# Reading a loop-rich surface: mutations in an antibody Fv, one question at a time

The residue that stands out on this target is a phenylalanine. It sits in a loop where a binder can reach it, with an aspartate right beside it, so grease and negative charge share one small patch. The target is an F5/8 type C domain-containing protein from Planctomycetota, and the binder is an antibody Fv with two chains, VH and VL.

Target sequence: MQHVTIDLGEEHEIYAVVLWHFHKQARVYFDVIVQVAKDKDFIDSVTVFNNDIDNSAGQGVGEDMHYVETNEGLLIDAKGVRGRYVRCYSNGNSANDLNHYIEVEVWGK

Starting design: VH: QVQLQESGPGLVAPSQSLSITCTVSGFSLTERYINWVRQPPGKGLEWLGMIGAKGKTDYNSALKSRLSISKDNSKSQVFLKMNSLHTDDTARYYCARLKRTYLDYWGQGTTLTVSS VL: DIVLTQSPASLSASVGETVTITCRASGNLYYVLAWYQQKQGKSPQLLVYSASKLADGVPSRFSGSGSGTQYSLKINSLQPEDFGSYYCQHALGESMTFGGGTKLEIK

Backbone model:
Amino acid sequence: MQHVTIDLGEEHEIYAVVLWHFHKQARVYFDVIVQVAKDKDFIDSVTVFNNDIDNSAGQGVGEDMHYVETNEGLLIDAKGVRGRYVRCYSNGNSANDLNHYIEVEVWGK
Amino acid sequence: QVQLQESGPGLVAPSQSLSITCTVSGFSLTERYINWVRQPPGKGLEWLGMIGAKGKTDYNSALKSRLSISKDNSKSQVFLKMNSLHTDDTARYYCARLKRTYLDYWGQGTTLTVSS
Amino acid sequence: DIVLTQSPASLSASVGETVTITCRASGNLYYVLAWYQQKQGKSPQLLVYSASKLADGVPSRFSGSGSGTQYSLKINSLQPEDFGSYYCQHALGESMTFGGGTKLEIK
């Protein structure tokens, strides 16, 4: 299980998060969790995507479906949640144990 | 230690309803999905449906109109109900625990015979 | 709506032989393929997940491989306890499907 945190510099109203893992072939990524918070320590964070259906990361039981990730990435509807920090967890993929993070885009006001 | 155990009526008449119980131990139903799978005598495995940690259900589309899955977290029990039974529903019924996309622990199964 | 087709449907082999069972899919599985062993009168047990990863306690004489639409389970140096039925399985999203099974019998 690994994660990255992105500091947007200030609070924004976040409509979408798009994430990509580095890979040459499409695959399924496991235990993908995306959280938005106002605080750097993620107190009172909001989870906007979670497919960790057995809570292996301890970040809550996910209800999002497993997905095939192509070079178009994963588009997450963040529903206008306000926050400054975006944190992405991942725990391997269907082909290997590597996470291969490439890019995270945050769309908002 | 993770265990799942099915229990059911054994013998049921056609057109009646079935209720099978899966009792689990060693984990919480609030943290895991449970699947139902059946196996007619001498035949292969058929997925029936599943219930998620927070109660979301999904069903085999061919059987959806006759199936209902529910659970009682405090009793560690998952219930499979099937209406309008046919002799073709004669099978061994299993419950199994989901991990990501596969079933890591299975119950021993319980046999249902649908006969007059 | 993925359909899994296993071959052969049945197979006879002797202790010590090496056998291969195949699972062909109607669409790309992206390595999301598991194998189960079912001994006579018992419940299925997980052998392989993610196409090639052995479940805990599974002997190394079992191996899984494949990609795309074609996957295989290989059993090296068959032991008496390996006879039974084998099933492949795929699940992605809100449904799950099994192959039709392969019965491995002693020759």
């Amino acid at each position: 299980m690994q994660h990255v945190t992105i500091d947007l510099g200030e609070e924004h109203e976040i409509y979408a998060v798009v994430l990509w893992h580095f890979h040459k072939q499409a695959r399924v990524y496991f235990d993908v969790i995306v959280q938005v918070a106002k605080d750097k320590d993620f107190i009172d964070s909001v989870t906007v995507f979670n497919n960790d259906i057995d809570n292996s990361a301890g970040q809550g039981v996910g209800e999002d479906m497993h997905y095939v990730e192509t070079n178009e990435g994963l588009l997450i509807d963040a529903k206008g949640v306000r926050g400054r920090y975006v944190r992405c967890y991942s725990n391997g993929n269907s082909a290997n144990d590597l996470n291969h993070y490439i890019e995270v885009e945050v769309w908002g006001k | 230690q993770v265990q799942l155990q099915e229990s059911g009526p054994g013998l049921v008449a056609p057109s009646q309803s079935l209720s099978i119980t899966c009792t689990v131990s060693g984990f919480s139903l609030t943290e895991r999905y449970i699947n139902w799978v059946r196996q007619p005598p001498g035949k292969g495995l058929e997925w029936l449906g599943m219930i998620g940690a927070k109660g979301k259900t999904d069903y085999n589309s061919a059987l959806k109109s006759r199936l209902s899955i529910s659970k009682d977290n405090s009793k560690s029990q998952v219930f499979l109900k099937m209406n309008s039974l046919h002799t073709d529903d004669t099978a061994r019924y299993y419950c199994a625990r989901l991990k990501r996309t596969y079933l890591d622990y299975w119950g021993q199964g319980t046999t249902l015979t649908v006969s007059s | 709506d993925i359909v899994l087709t296993q071959s052969p449907a049945s197979l006879s082999a002797s202790v010590g032989e090496t056998v291969t069972i195949t699972c062909r899919a109607s669409g790309n599985l992206y390595y999301v393929l598991a194998w189960y062993q079912q001994k006579q009168g018992k419940s299925p047990q997980l052998l392989v997940y993610s196409a090639s990863k052995l479940a805990d306690g599974v002997p190394s004489r079992f191996s899984g491989s494949g990609s795309g639409t074609q996957y295989s389970l290989k059993i090296n140096s068959l032991q008496p306890e390996d006879f039974g039925s084998y099933y492949c399985q795929h699940a992605l999203g809100e449904s799950m499907t099994f192959g039709g099974g392969t019965k491995l019998e002693i020759k």

Residues are numbered sequentially along each chain, not by an antibody scheme. The phenylalanine is F30 of the target and its neighbor is D31. Around them lie more hydrophobic residues (V28, I53, V61, M65, V68) and more acidic ones (D54, E63, D97), mostly in loops. VH covers the I53, D54 and E63 side, while VL covers V28, V68 and the stretch from S94 to D97.

Structures and binding changes alike come from a structure prediction model, and nothing here was measured in the lab. Each mutant is compared with the parent sequence, meaning the best design so far. A mutant predicted to bind better becomes the new parent; otherwise the parent stays.

## VL V32->Y

V32 is in CDR-L1, where its small hydrophobic side chain rests against V28 of the target. The mutation puts a tyrosine there.

Does the V32->Y mutant weaken or strengthen the association of the binder with the target?

Prediction: Weakens it, by a wide margin. The parent sequence stays.

The model no longer settles on a placement it trusts, so there are no new contacts to read. A likely reason is size: tyrosine is much bulkier than valine, and it brings a polar hydroxyl to a greasy spot.

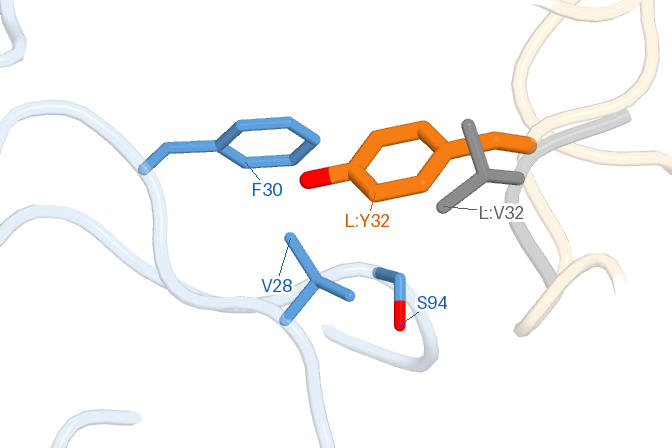
Close-up of VL V32->Y with target residues V28, F30 and S94; the old side chain is gray, the new one orange and the target's residues blue. Only one of the repeated predictions is pictured each time, with dashes for its possible hydrogen bonds; the text goes by what most predictions agree on, which may be fewer bonds.

## VH L98->G

L98 is in CDR-H3 and lies against I53 of the target, one hydrophobic side chain on another. The mutation to glycine removes the side chain.

Is L98->G harmful or helpful to the complex with the target?

Prediction: Harmful, and strongly so. The parent sequence is unchanged.

Again the model gives no placement worth interpreting. Glycine has nothing to offer I53, and the loss of that hydrophobic contact probably matters.

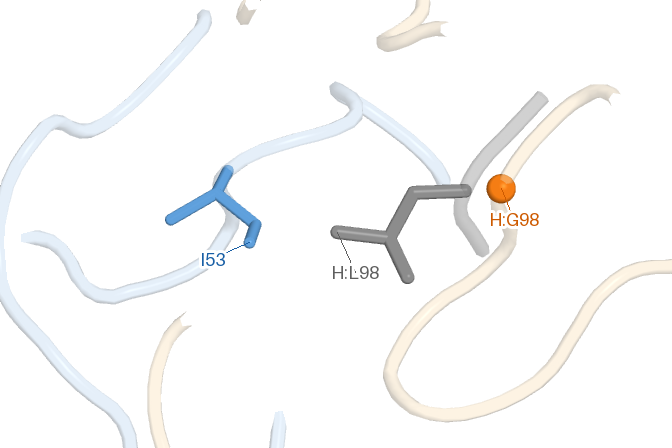
Close-up of VH L98->G with target residue I53.

## VL Y30->G

Y30, in CDR-L1, does two jobs. Its side chain covers A26 and V68 of the target, and its backbone hydrogen-bonds to S94. The mutation to glycine takes away the side chain but not the backbone.

Is this a worse binder after Y30->G than the parent sequence is?

Prediction: Yes, it binds worse. The parent sequence stays.

The backbone hydrogen bond to S94 survives, but the contacts with A26 and V68 go. Elsewhere, VH K54 gains contact with V61 and VL Y31 with R27, while VH R100 loses its hydrogen bond to the backbone of N91 and VL L92 loses V28. The simplest inference is that the backbone bond alone can't stand in for the aromatic side chain.

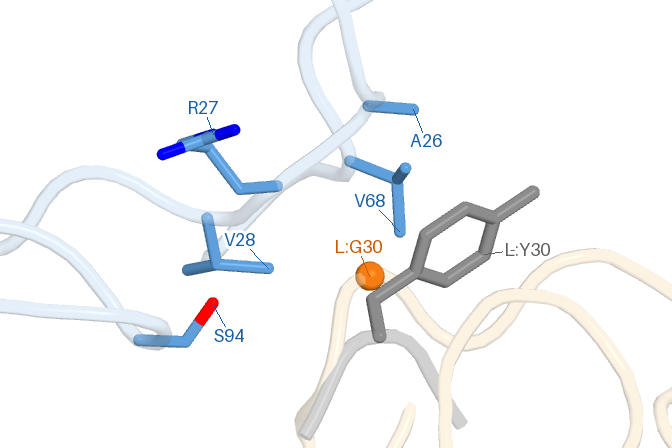
Close-up of VL Y30->G with target residues A26, R27, V28, V68 and S94.

## VL Y31->W

Next door in CDR-L1, Y31 touches S94 and A95 of the target. The mutation swaps one aromatic residue for a larger one.

Give a verdict on Y31->W: tighter, looser, or same binding?

Prediction: Tighter. This mutant becomes the parent sequence, and W31 is carried forward.

W31 keeps S94 and A95 and adds contacts with Q25 and R27. Tryptophan's larger aromatic surface likely accounts for the wider reach.

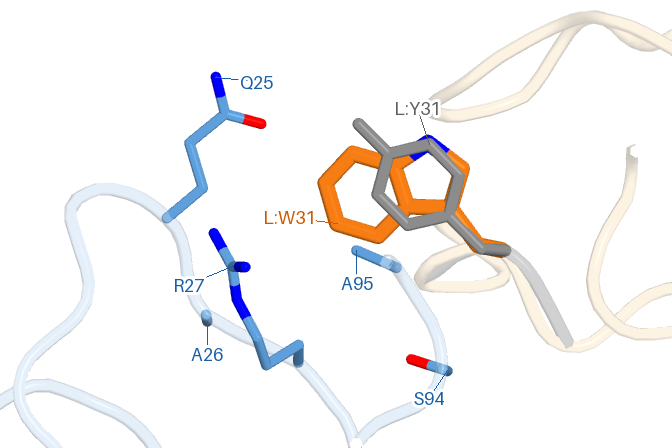
Close-up of VL Y31->W with target residues Q25, A26, R27, S94 and A95.

## VH R32->H with R100->Y

Two VH arginines change together. R32, in CDR-H1, sits against the oppositely charged D54 of the target. R100, in CDR-H3, lies on F30, forms a salt bridge with D31 and hydrogen-bonds to the backbone of N91. The mutations bring in histidine and tyrosine.

Is the R32->H, R100->Y mutant predicted to be the better binder here?

Prediction: No, predicted worse. The parent sequence stays.

H32 is left with only marginal contact with D54. Y100 still touches F30 and D31 and hydrogen-bonds to D31 and N91, but it carries no charge, so the salt bridge is gone. VH E31 picks up a hydrogen bond to N55 and contact with V61, and VL S50 reaches S94. In exchange, VH Y33 loses its hydrogen bond to the backbone of G62, and VH A53 loses V61. Lost positive charge opposite two aspartates is a plausible cause, though the pair doesn't show which mutation costs more.

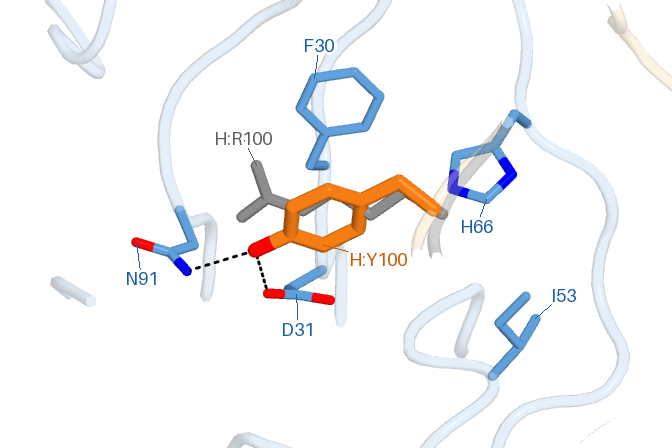
Close-up of VH R100->Y with target residues F30, D31, I53, H66 and N91.

## VH E31->R with R32->E

These neighboring CDR-H1 mutations turn a glutamate-arginine pair into arginine-glutamate. E31 hovers at the edge of the interface, near I53, D54 and V61 of the target, while R32 sits against D54.

Does the E31->R, R32->E mutant weaken or strengthen the association of the binder with the target?

Prediction: Weakens it. The parent sequence is kept.

R31 remains peripheral, now close to N55 as well. E32 places a negative charge near the negative D54, and that repulsion is the likeliest problem. The two mutations were not separated, so R31's own effect is unknown.

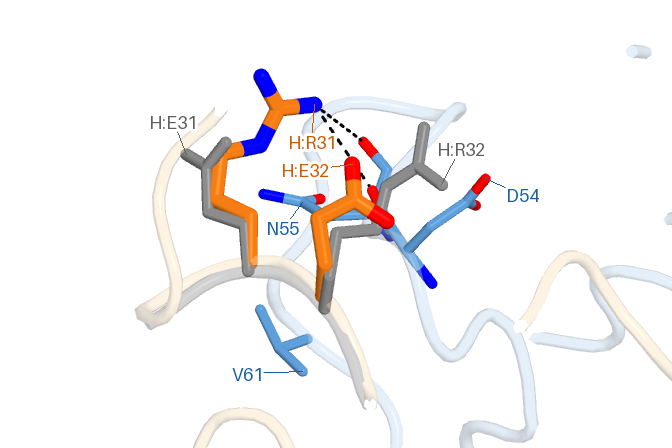
Close-up of VH E31->R and R32->E with target residues D54, N55 and V61.

## VL Y30->A with V32->L

Both mutations are in CDR-L1. In the current parent, Y30 covers A26, R27 and V68 of the target and keeps its backbone hydrogen bond to S94. V32 rests on V28. The first mutation trims an aromatic side chain to a methyl group; the second slightly enlarges a hydrophobic one.

Is Y30->A with V32->L harmful or helpful to the complex with the target?

Prediction: Harmful, by a wide margin. The parent sequence stays.

A30 keeps only the backbone hydrogen bond. L32 touches V28, F30 and S94, more than valine did, yet this doesn't rescue the mutant. VH Y33 also loses its hydrogen bond to the backbone of G62, and VL L92 its contact with V28. Losing the tyrosine's surface probably contributes, but the share owed to L32 can't be told.

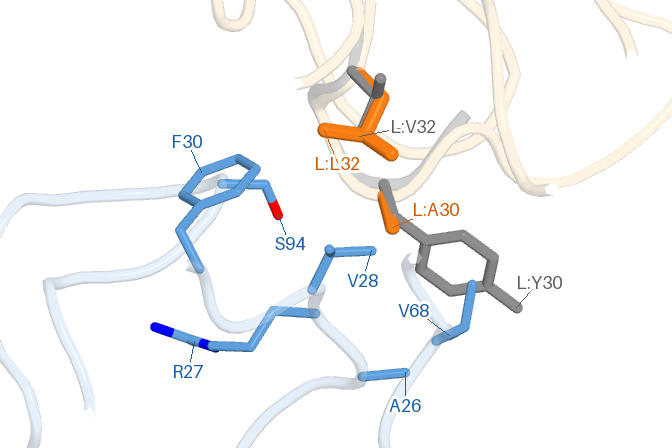
Close-up of VL Y30->A and V32->L with target residues A26, R27, V28, F30, V68 and S94.

## VH K56->R

K56, in CDR-H2, lies at the rim of the interface, just within reach of E63 of the target. The mutation exchanges one positive side chain for another.

Is this a worse binder after K56->R than the parent sequence is?

Prediction: No, it binds about the same. With no clear gain, the parent sequence stays.

R56 is still peripheral, near E63 and now M65. The model also drops the hydrogen bond from VH Y33 to the backbone of G62 and the contact between VH A53 and V61, and the contacts don't explain why that costs nothing. At position 56 itself, the preserved charge fits the flat result.

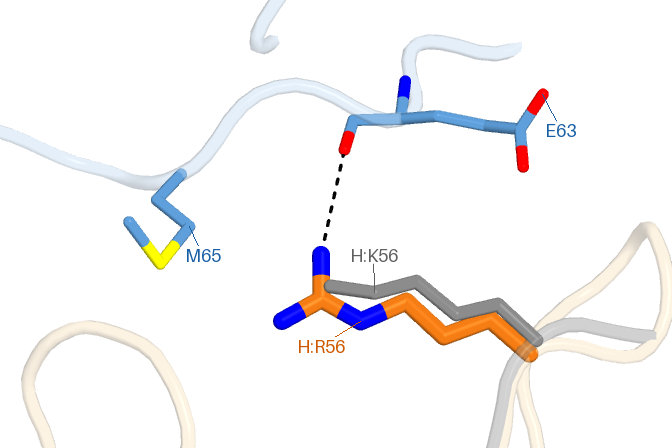
Close-up of VH K56->R with target residues E63 and M65.

## VL Y30->R with K53->S

Y30 has the same role as before: its side chain on A26, R27 and V68 of the target, its backbone bonded to S94. K53, in CDR-L2, forms a salt bridge with D97. The mutations give arginine at 30 and serine at 53.

Give a verdict on Y30->R with K53->S: tighter, looser, or same binding?

Prediction: Looser. The parent sequence is retained.

R30 holds on to A26, V68 and the backbone hydrogen bond, but not R27. S53 makes no lasting contact with the target. Serine has no charge to pair with D97, which may explain much of the loss, though the change at position 30 may add to it.

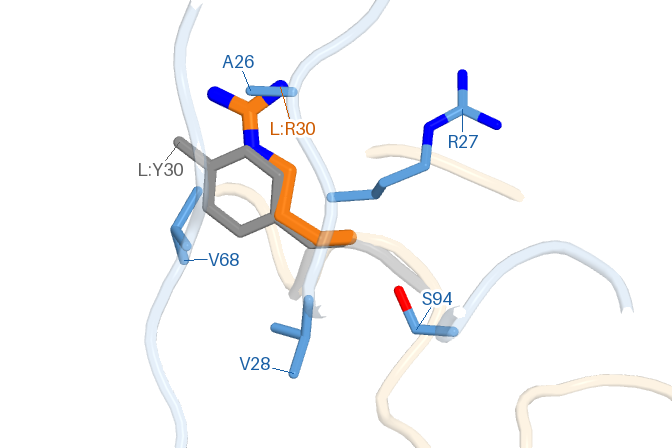
Close-up of VL Y30->R with target residues A26, R27, V28, V68 and S94.

## VH R100->A

R100 returns, this time alone. It lies on F30 of the target, pairs with D31 and hydrogen-bonds to the backbone of N91. The mutation cuts it back to alanine.

Is the R100->A mutant predicted to be the better binder here?

Prediction: No, predicted far worse. The parent sequence stays.

The model finds no placement it can stand behind. Alanine is short and uncharged, so it can't replace the salt bridge with D31, and that is a reasonable explanation for the collapse.

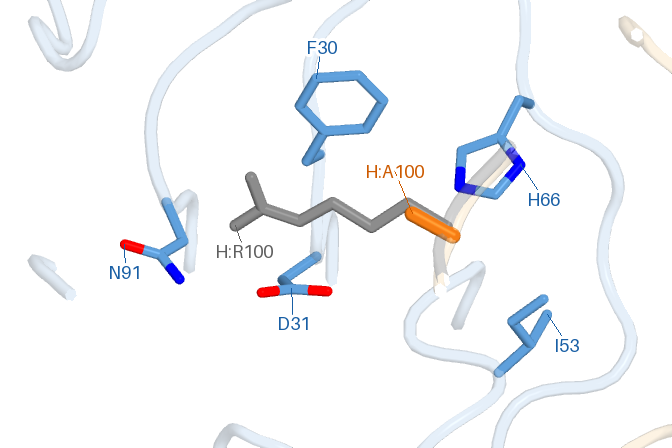
Close-up of VH R100->A with target residues F30, D31, I53, H66 and N91.

## VH G52->R

G52, in CDR-H2, has no lasting contact with the target. The mutation places a long, positive side chain where there was none.

Does the G52->R mutant weaken or strengthen the association of the binder with the target?

Prediction: Strengthens it. This mutant becomes the parent sequence, so R52 now joins W31.

R52 hydrogen-bonds to the backbone of E63 and touches M65. VH K54 gives up its hydrogen bond to the backbone of V61, apparently a price worth paying. Arginine's length and polarity probably let it use a surface that glycine can't.

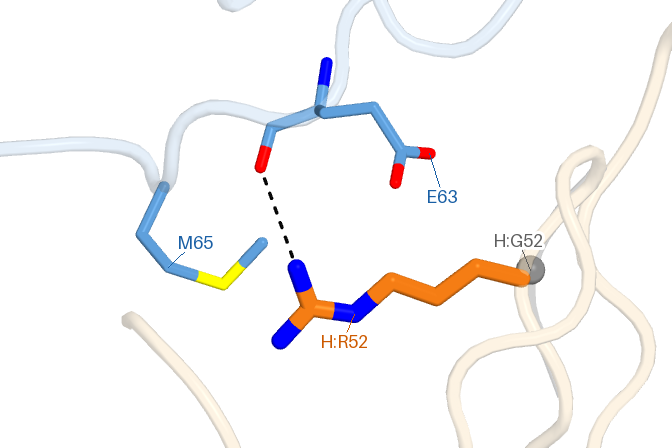
Close-up of VH G52->R with target residues E63 and M65.

## VH R52->D with VL Y30->P

One mutation falls in each chain. R52 bonds to the backbone of E63 and touches M65 of the target. Y30 covers A26, R27 and V68, with its backbone bonded to S94. They become aspartate and proline.

Is R52->D with Y30->P harmful or helpful to the complex with the target?

Prediction: Harmful, and heavily so. The parent sequence stays.

D52 puts a negative charge near the negative E63. P30 keeps every contact listed for the tyrosine. VH K54 gains a salt bridge with E63, while VL W31 loses R27. Repulsion at position 52 is the more visible fault, but the proline can't be cleared.

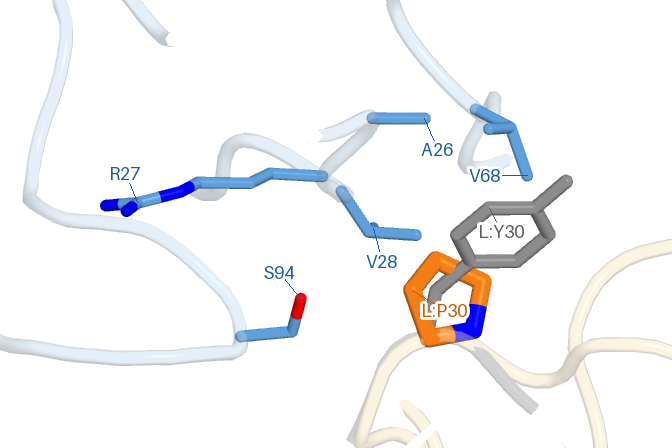
Close-up of VL Y30->P with target residues A26, R27, V28, V68 and S94.

## VL W31->V

W31 touches Q25, R27, S94 and A95 of the target. The mutation replaces it with a small, non-aromatic residue.

Is this a worse binder after W31->V than the parent sequence is?

Prediction: Yes, it binds worse. The parent sequence keeps its tryptophan.

V31 touches only S94, and neighboring VL Y30 loses R27. Valine is probably too small to span the patch.

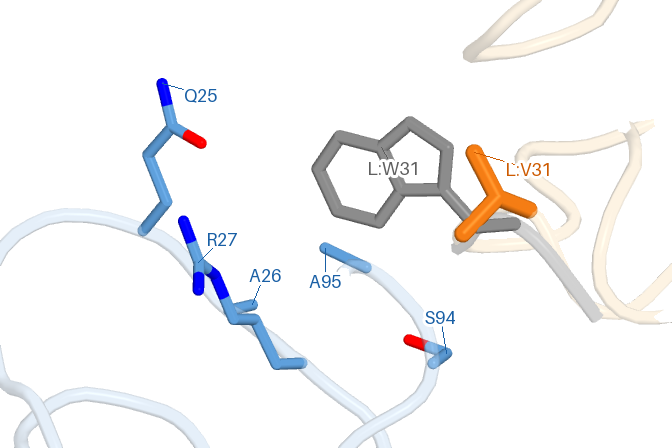
Close-up of VL W31->V with target residues Q25, A26, R27, S94 and A95.

## VH E31->D

E31 remains at the edge of the interface, near I53, D54 and V61 of the target. The mutation shortens the side chain and keeps its negative charge.

Give a verdict on E31->D: tighter, looser, or same binding?

Prediction: Same, or nearly so. The parent sequence stays.

D31 has the same marginal neighbors as before. A small change with no change in charge, at a position that contributes little contact, would be expected to matter little.

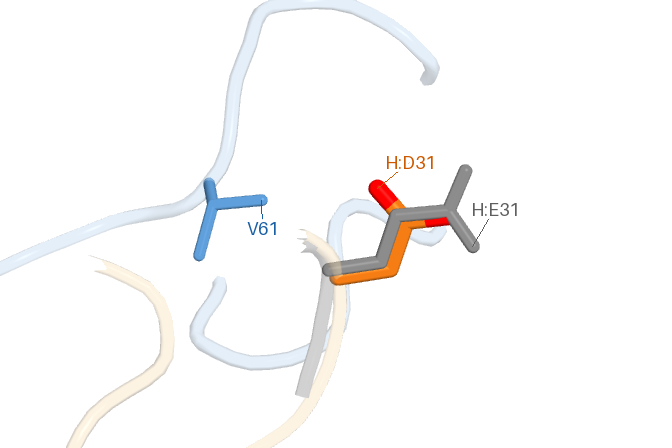
Close-up of VH E31->D with target residue V61.

## VL S50->T with A91->G

S50, in CDR-L2, sits at the fringe of F30 and S94 of the target. A91, in CDR-L3, has no lasting contact with it. The mutations add a methyl group at 50 and remove one at 91.

Is the S50->T, A91->G mutant predicted to be the better binder here?

Prediction: Yes, predicted better. Both mutations enter the parent sequence.

T50 now sits firmly against S94, and G91 still touches nothing on the target. VL L92, beside G91, gains a backbone-to-backbone hydrogen bond with H66 but loses V28. Threonine's extra bulk may help at S94, though the gain can't be divided between the two mutations.

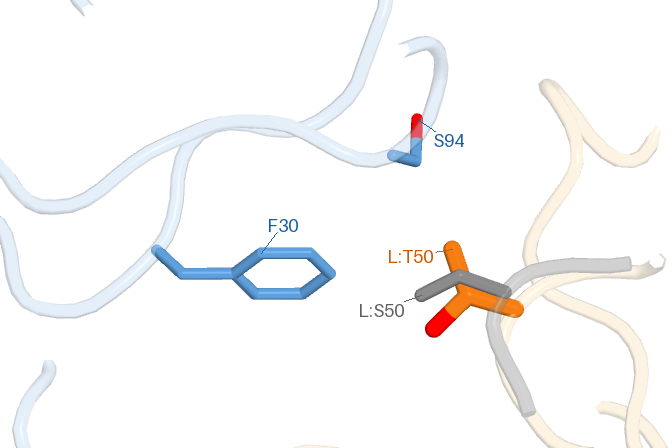
Close-up of VL S50->T with target residues F30 and S94.

## The final design

The last parent sequence is the overall best. It carries G52->R in VH and Y31->W, S50->T and A91->G in VL, and it is predicted to bind far better than the starting design.

Final design: VH: QVQLQESGPGLVAPSQSLSITCTVSGFSLTERYINWVRQPPGKGLEWLGMIRAKGKTDYNSALKSRLSISKDNSKSQVFLKMNSLHTDDTARYYCARLKRTYLDYWGQGTTLTVSS VL: DIVLTQSPASLSASVGETVTITCRASGNLYWVLAWYQQKQGKSPQLLVYTASKLADGVPSRFSGSGSGTQYSLKINSLQPEDFGSYYCQHGLGESMTFGGGTKLEIK

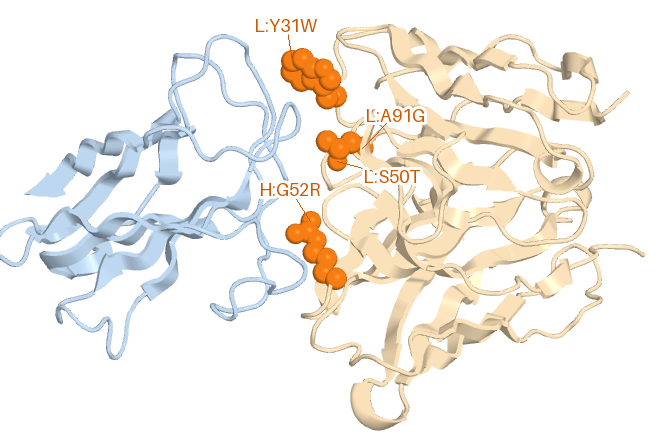
The whole final complex, with the target in pale blue, the binder in pale orange, and the side chains that differ from the start shown as orange spheres.

## What this target wants from a binder

The predictions favor positive charge on VH facing the target's acidic loops. R100 is the clearest case: alanine is predicted far worse, and tyrosine also fares worse, though paired with a change at 32. Arginine at 52 is favored over glycine for its reach to E63 and M65, and aspartate there looks risky. R32 suits D54 better than histidine or glutamate appears to, although both came with a second mutation. In VL, K53 seems worth keeping for D97, with the same caution.

Between the charges, the interface wants hydrophobic side chains that fit. VH L98 should stay to cover I53, since glycine fails badly. VL V32 should stay modest in size against V28: tyrosine is strongly disfavored, and leucine has not been judged alone.

The patch from Q25 to R27 and from S94 to A95 favors aromatic residues from VL. Tryptophan at 31 is predicted better than both tyrosine and valine. Tyrosine at 30 outdoes glycine, and no mutant with alanine, arginine or proline there does better, though each of those had a partner mutation.

The rim is more forgiving. VH 31 and 56 tolerate swaps that keep the charge, with little to gain. VL T50 and G91 are favored as a pair only. Above all, the predictions advise against placing negative charge near D54 or E63, and against trimming the side chains that hold the center.